# A nanobody against a WYL domain-containing protein

The target is a WYL domain-containing protein from Siminovitchia.

Target sequence: MKQVFERAAMSKGNVEIIYMSSNRQFTKRIIKVLSISNTVIQAYCYQKHSFRTFKIENVLSASPVPSIKSGSLR

Starting nanobody, numbered sequentially along the chain: QVKLQESGGGLVQPGGSLRLSCASSVPIFRTAAVGWYRQAPGKQRELVAGIISSGDTYYADSVKGRFTISRDDAKNTVFLQMNSLTTEDTAVYYCNANVVRGGGVYDYWGQGTQVTVSS

The two are predicted to dock like this:
């Protein structure tokens, strides 16, 4: 799973995730991965239109996705 | 208790410059994804610029080349330098920090500072 995020960070690619939020609900997010550490991902979340920090332990699935028009980042 | 306070907004003529500051009551910016957002009347809040924990920066296309985000960890402050302002930049500007603390992820917003570009 981390390899998907590591590749996306290098290519500035998008990833679709199923994420368990703090209220214990599963959400589908499309994110542009900006950085990854051992415990967190920092990304732009297209659903929230904002930078978000995701705990890797709460990511249930991750799949690369085709590019989304992302004119808000350079 | 983390509090974010924006300052530096005001009235400025087109082509002018402003520098916004976002000060934190607690040193959080080294581990935060920090963004400046703006909201004009009747519009949705939009991302303007961001800086992540590594120090890497990101900009909306509409402000690219005109705005610069920076971070001063010693002052617990993030800045937005805004140059070559146009009337389309008129909005309330908000600072946001999304940060890992104590095993959780926390989202902090300032109250906003008004920027008005008018001739």
């Amino acid at each position: 799973m981390k390899q998907v995020f590591e590749r996306a960070a290098m290519s500035k690619g998008n990833v679709e995730i199923i994420y368990m939020s703090s209220n214990r609900q599963f959400t589908k997010r499309i994110i542009k991965v900006l950085s990854i550490s051992n415990t967190v991902i920092q990304a732009y979340c297209y659903q929230k239109h904002s930078f978000r920090t995701f705990k890797i332990e709460n990511v249930l699935s991750a799949s690369p996705v085709p590019s989304i028009k992302s004119g808000s980042l350079r | 208790q983390v509090k974010l306070q924006e300052s530096g907004g005001g009235l400025v003529q087109p082509g002018g410059s402003l520098r916004l500051s976002c000060a934190s009551s607690v040193p959080i910016f080294r581990t935060a994804a920090v963004g400046w957002y703006r909201q004009a009347p009747g519009k949705q809040r939009e991302l303007v610029a961001g800086i992540i924990s590594s120090g890497d920066t990101y900009y909306a296309d509409s402000v690219k080349g005109r705005f610069t985000i920076s971070r001063d960890d010693a002052k617990n402050t993030v800045f937005l330098q805004m140059n070559s302002l146009t009337t389309e930049d008129t909005a309330v500007y908000y600072c946001n920090a999304n940060v890992v603390r104590g095993g959780g992820v926390y989202d902090y917003w300032g109250q906003g500072t008004q920027v008005t570009v008018s001739s």

All the structures here are models, and every effect on binding is a prediction drawn from them rather than a measurement.

## The CDR1 and CDR3 loops

The first mutant is G35D, in the binder's CDR1, where Gly35 only grazes the target's Phe51. Following G35D, this binder is predicted to bind the target more weakly. The model cannot place it reliably. A charged side chain probably fits poorly so close to an aromatic ring, and the starting design remains the running best.

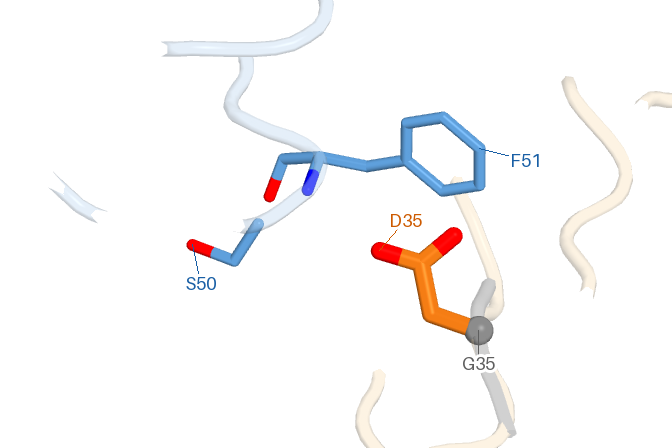
G35D laid onto the earlier design's pose near target Ser50 and Phe51, with the old side chain gray, the new one orange and the target's residues blue. Each close-up shows one of several predicted models, with close polar atoms joined by dashes; some don't hold up in repeat predictions, and the text doesn't count them.

Next is V100L in CDR3, where valine makes light contact with the target's Val40 and Thr53. Here's my read of the prediction for V100L: probably a gain in affinity. Leu100 rests against Val40 and Lys55, and the binder's Asp61 gains a contact with target Ser72. Leucine's extra reach likely turns a loose hydrophobic fit into a snug one. This becomes the running best.

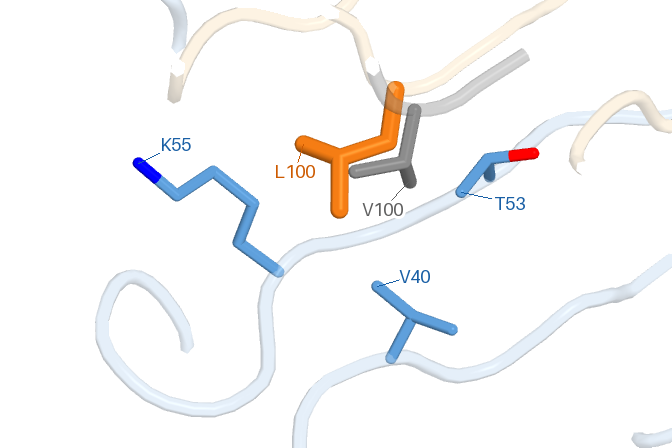
V100L with target Val40, Thr53 and Lys55.

G103R changes a CDR3 glycine whose backbone hydrogen-bonds to the target's Lys55. The predicted annotation for G103R is affinity-enhancing. Arg103 keeps that bond and shows no new contact, while Asp61 loses touch with Ser72, so the contacts don't explain the gain. The arginine is carried forward.

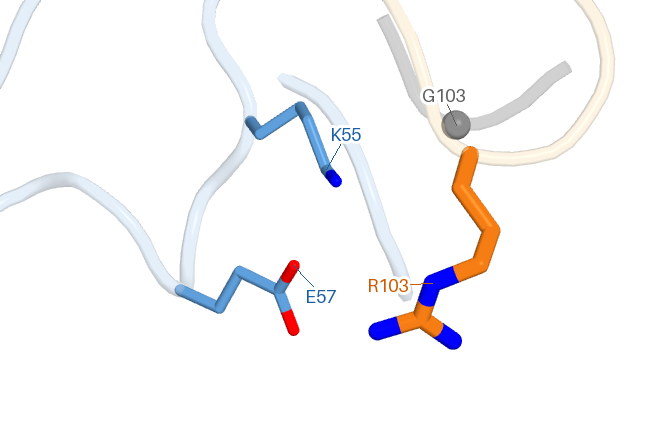
G103R with target Lys55 and Glu57.

T31G removes the side chain of a CDR1 residue that hydrogen-bonds through its backbone to the target's Gln42. With T31G, predicted binding holds about steady. Glycine makes the same bond, which suggests that the main chain does the work here. The running best keeps Thr31.

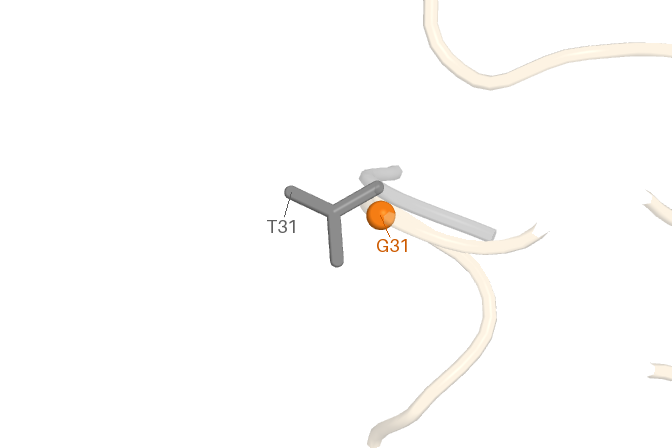
T31G, with no target residue close enough to be drawn.

N98E alters a CDR3 asparagine that lies against the target's Arg52 and trades hydrogen bonds with Thr53. Following N98E, the complex is predicted to be far less stable, and no dependable binding arrangement emerges. An acid near an arginine looks attractive, but glutamate is longer than asparagine and lacks its amide hydrogen-bond donor, so it probably cannot pair with Thr53 in the same way. Asn98 stays.

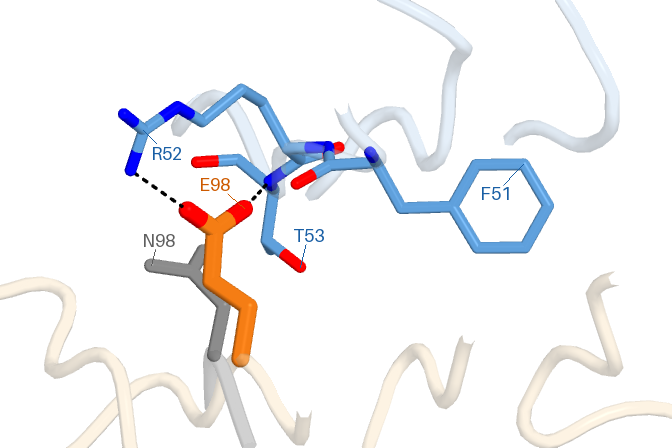
N98E with target Phe51, Arg52 and Thr53.

## CDR2 and CDR3 along the target's strands

Y58W enlarges a CDR2 tyrosine that leans on the target's Phe51. Following Y58W, this binder is expected to bind much more weakly. Its position on the target becomes uncertain, perhaps because the larger ring cannot be accommodated among the current neighbors. The substitution is dropped.

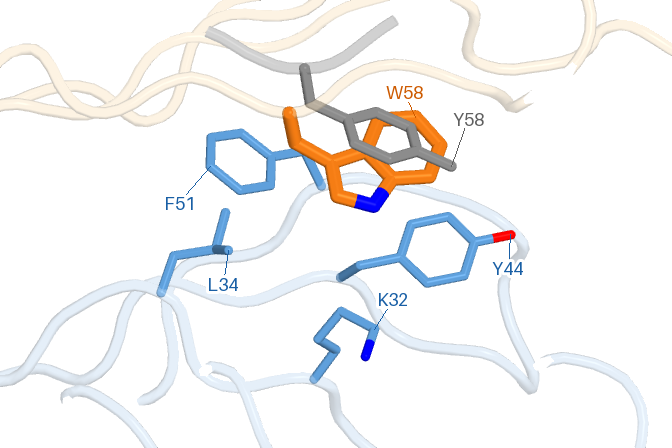
Y58W with target Lys32, Leu34, Tyr44 and Phe51.

The next mutant combines I52A and V105I. In CDR2, Ile52 touches the target's Leu34 and Gln42, and in CDR3, Val105 touches Thr53 and Lys55. My read of the model for this pair is a probable gain in affinity.

Ala52 retains only the Leu34 contact, while Ile105 keeps the valine's partners. Elsewhere, the binder's Tyr58 leaves Phe51, and its Asp107 loses a salt bridge to target Arg52. Alanine may relieve crowding, or isoleucine may fill its site better, but neither can be credited alone. Both enter the running best.

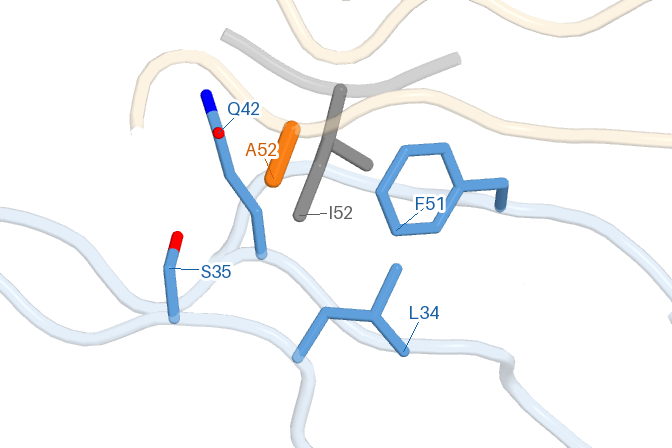
I52A with target Leu34, Ser35, Gln42 and Phe51.

N98W puts a large aromatic in place of the asparagine that touches the target's Arg52 and hydrogen-bonds to both the backbone and side chain of Thr53. The computed annotation for N98W is affinity-reducing. Trp98 keeps the Arg52 contact and its own backbone bond to Thr53, but the side-chain bonds disappear. The binder also shifts, pulling its Ala52 off Leu34 and its Leu100 off Lys55. Bulk seems a poor replacement for a well-placed amide, so Asn98 is retained.

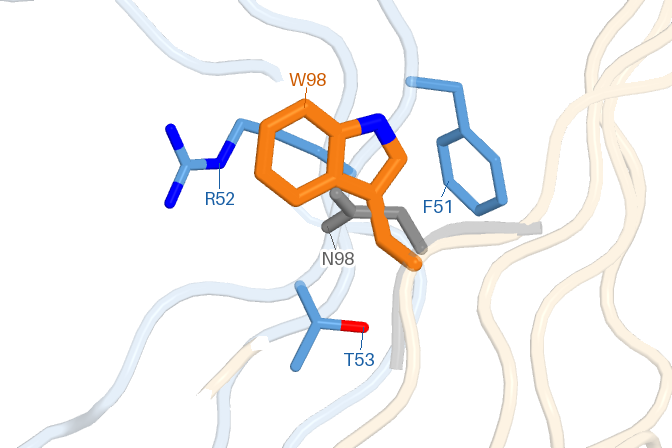
N98W with target Phe51, Arg52 and Thr53.

L100S swaps the leucine resting on the target's Val40 and Lys55 for a small polar residue. With L100S, modeled binding weakens. Ser100 only brushes Val40, Thr53 and Lys55, and probably offers too little hydrocarbon to cover the patch. The running best is unchanged.

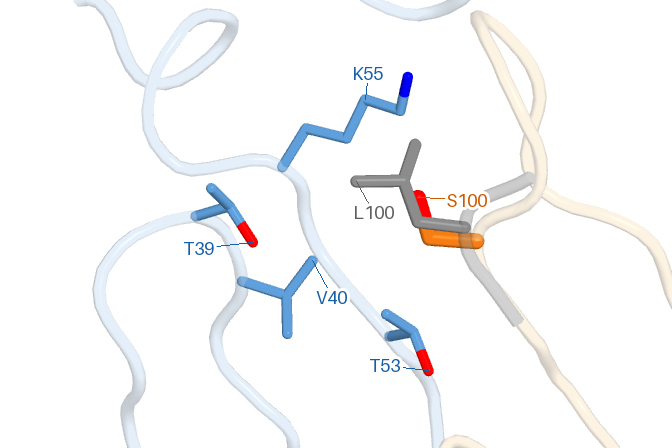
L100S with target Thr39, Val40, Thr53 and Lys55.

A52D introduces an acid where the binder's alanine meets the target's Leu34. Following A52D, the complex is predicted to be much less stable. Asp52 hydrogen-bonds to Ser35 and touches Gln42 and Phe51, and the salt bridge from Asp107 to target Arg52 returns. More contacts need not mean a better interface: stripping water from a carboxylate near Leu34 and Phe51 likely costs more than these interactions repay. Ala52 stays.

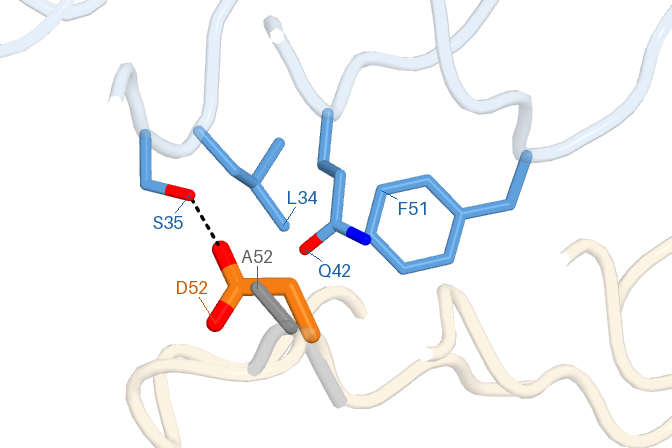
A52D with target Leu34, Ser35, Gln42 and Phe51.

L100G removes the side chain that covers the target's Val40 and Lys55. Following L100G, this binder is predicted to bind more weakly. Gly100 has no lasting contact with the target. Leucine has now outperformed valine, serine and glycine, which points to a need for hydrophobic reach, and it remains in the running best.

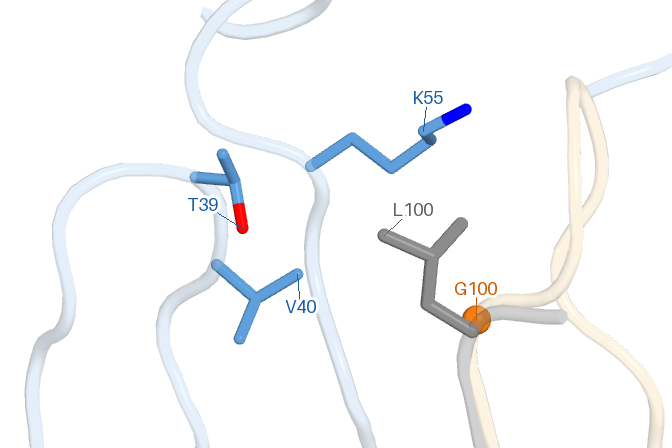
L100G with target Thr39, Val40 and Lys55.

S53V and I105A come together. The binder's Ser53, in CDR2, hydrogen-bonds to target Gln42 through both backbone and side chain, while Ile105 lies against Thr53 and Lys55. My read of this prediction: probably a large loss in affinity.

Val53 touches Gln42 and keeps the backbone bond, but it has no hydroxyl to offer. Ala105 only skims the target's Arg52 and Thr53. The binder's Thr31, Asn98 and Arg103 also lose hydrogen bonds, although Ala33, Leu100 and Asp107 gain contacts. The missing hydroxyl, the thinner packing or both could be responsible, and neither substitution is kept.

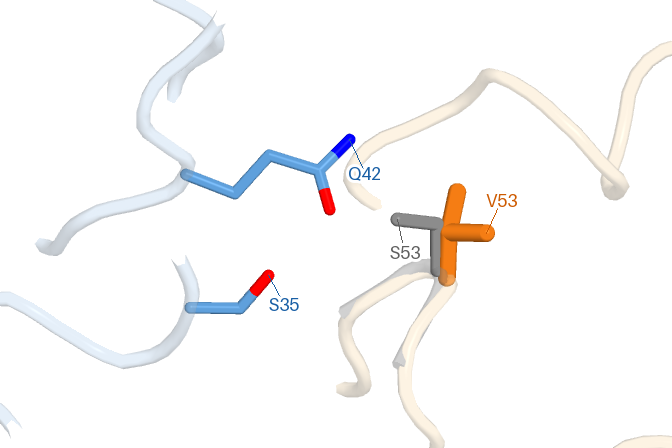
S53V with target Ser35 and Gln42.

Another double mutant pairs G50L with R103K. Gly50, in CDR2, makes faint contact with the target's Phe51, and the backbone of Arg103 hydrogen-bonds to Lys55. The predicted annotation for the pair is strongly affinity-reducing. The model finds no convincing way to seat the binder. I suspect that leucine crowds Phe51, since lysine preserves the charge at 103, but this mutant cannot separate the effects. Both are discarded.

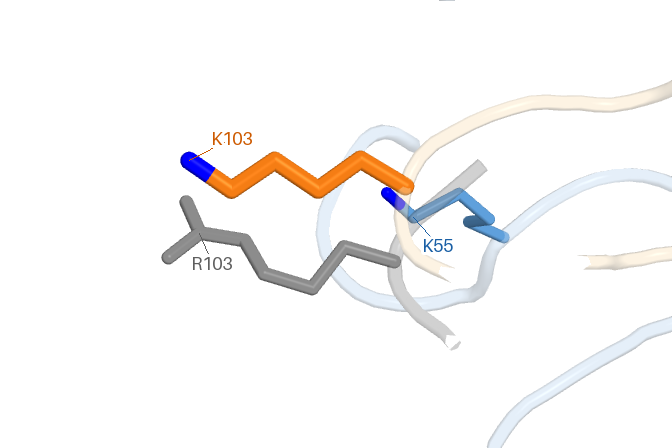
R103K with target Lys55.

## The Leu34 and Thr53 patches

Y58W is now made on a running best that carries Ala52 and Ile105, where Tyr58 contacts the target's Leu34 and Tyr44. With Y58W, predicted binding improves. Trp58 keeps both partners, and the framework's Leu47 gains a contact with target Ser50.

The same substitution fared far worse earlier, so its surroundings matter. Shrinking the binder's residue 52 may have made room for the larger ring, though residue 105 changed too. Trp58 joins the running best.

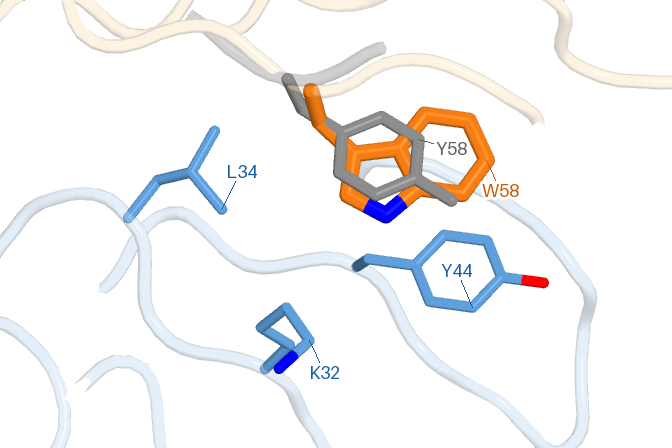
Y58W with target Lys32, Leu34 and Tyr44.

N98L replaces the asparagine hydrogen-bonded to the target's Thr53, and nestled against that residue and Arg52, with a nonpolar side chain of similar size. Following N98L, the complex is expected to be far less stable. The model no longer settles on a trustworthy pose. An acid, an aromatic and now an aliphatic residue have all done worse here, which suggests that the amide's hydrogen bonds matter as well as its size. Asn98 stays.

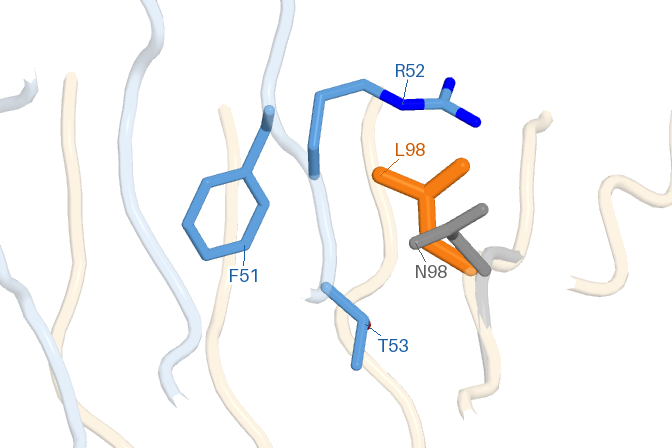
N98L laid onto the earlier design's pose, with target Phe51, Arg52 and Thr53.

W58I exchanges the ring lying against the target's Leu34 and Tyr44 for a compact, branched side chain. Here's my read of the model for W58I: probably a gain in affinity. Ile58 contacts Lys32, Leu34 and Leu73. Next door, the binder's Thr57 forms a backbone hydrogen bond to target Lys12, and Tyr59 pairs backbone to backbone with Arg74.

The binder's Ala33 also meets target Arg52, while Leu47 loses Ser50 and Ala52 loses Phe51. Isoleucine may let this stretch of CDR2 settle closer to the target's C-terminal tail while still covering Leu34. It is carried forward.

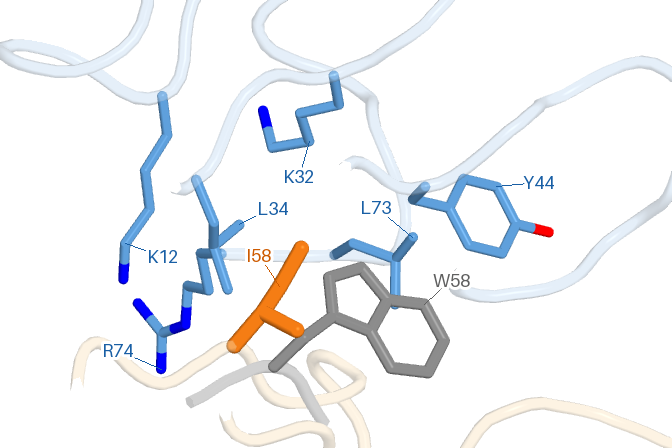
W58I with target Lys12, Lys32, Leu34, Tyr44, Leu73 and Arg74.

## The whole interface

The overall best design carries I52A, Y58I, V100L, G103R and V105I. It is predicted to bind far better than the starting nanobody, and its interface is modeled with confidence.

Final sequence: QVKLQESGGGLVQPGGSLRLSCASSVPIFRTAAVGWYRQAPGKQRELVAGIASSGDTIYADSVKGRFTISRDDAKNTVFLQMNSLTTEDTAVYYCNANVLRGRGIYDYWGQGTQVTVSS

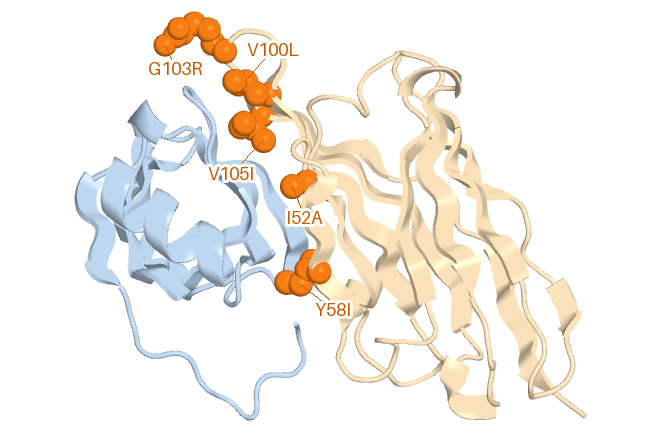
The final complex, with the target pale blue, the binder pale orange and the side chains that differ from the start as orange spheres.

## What this target wants

In CDR3, the predictions favor asparagine at 98, hydrogen-bonded to the target's Thr53, and leucine at 100, reaching over Val40 and the hydrocarbon stem of Lys55. Ile105 adds nonpolar contact with Thr53 and Lys55, though it was never tested alone. Arginine is favored over glycine at 103 for unclear reasons, despite sitting near the like charge of Lys55.

In CDR2, they favor nonpolar residues around the target's Leu34: isoleucine at 58, in a design with alanine at 52. The binder's Ser53 and the backbone of residue 31 hold Gln42. Framework residues Tyr37 and Leu47 flank the target's Phe51, while Tyr59 and Asp61 engage its tail, though none of these four was varied.

The predictions argue against acids at binder positions 35 and 52, against replacing Asn98 and against shrinking Leu100. They also counsel caution about adding bulk at 50 or trading away Ser53 and Ile105, changes seen only in pairs. A large ring at 58 depends on its neighbors, so it needs judging afresh whenever they change.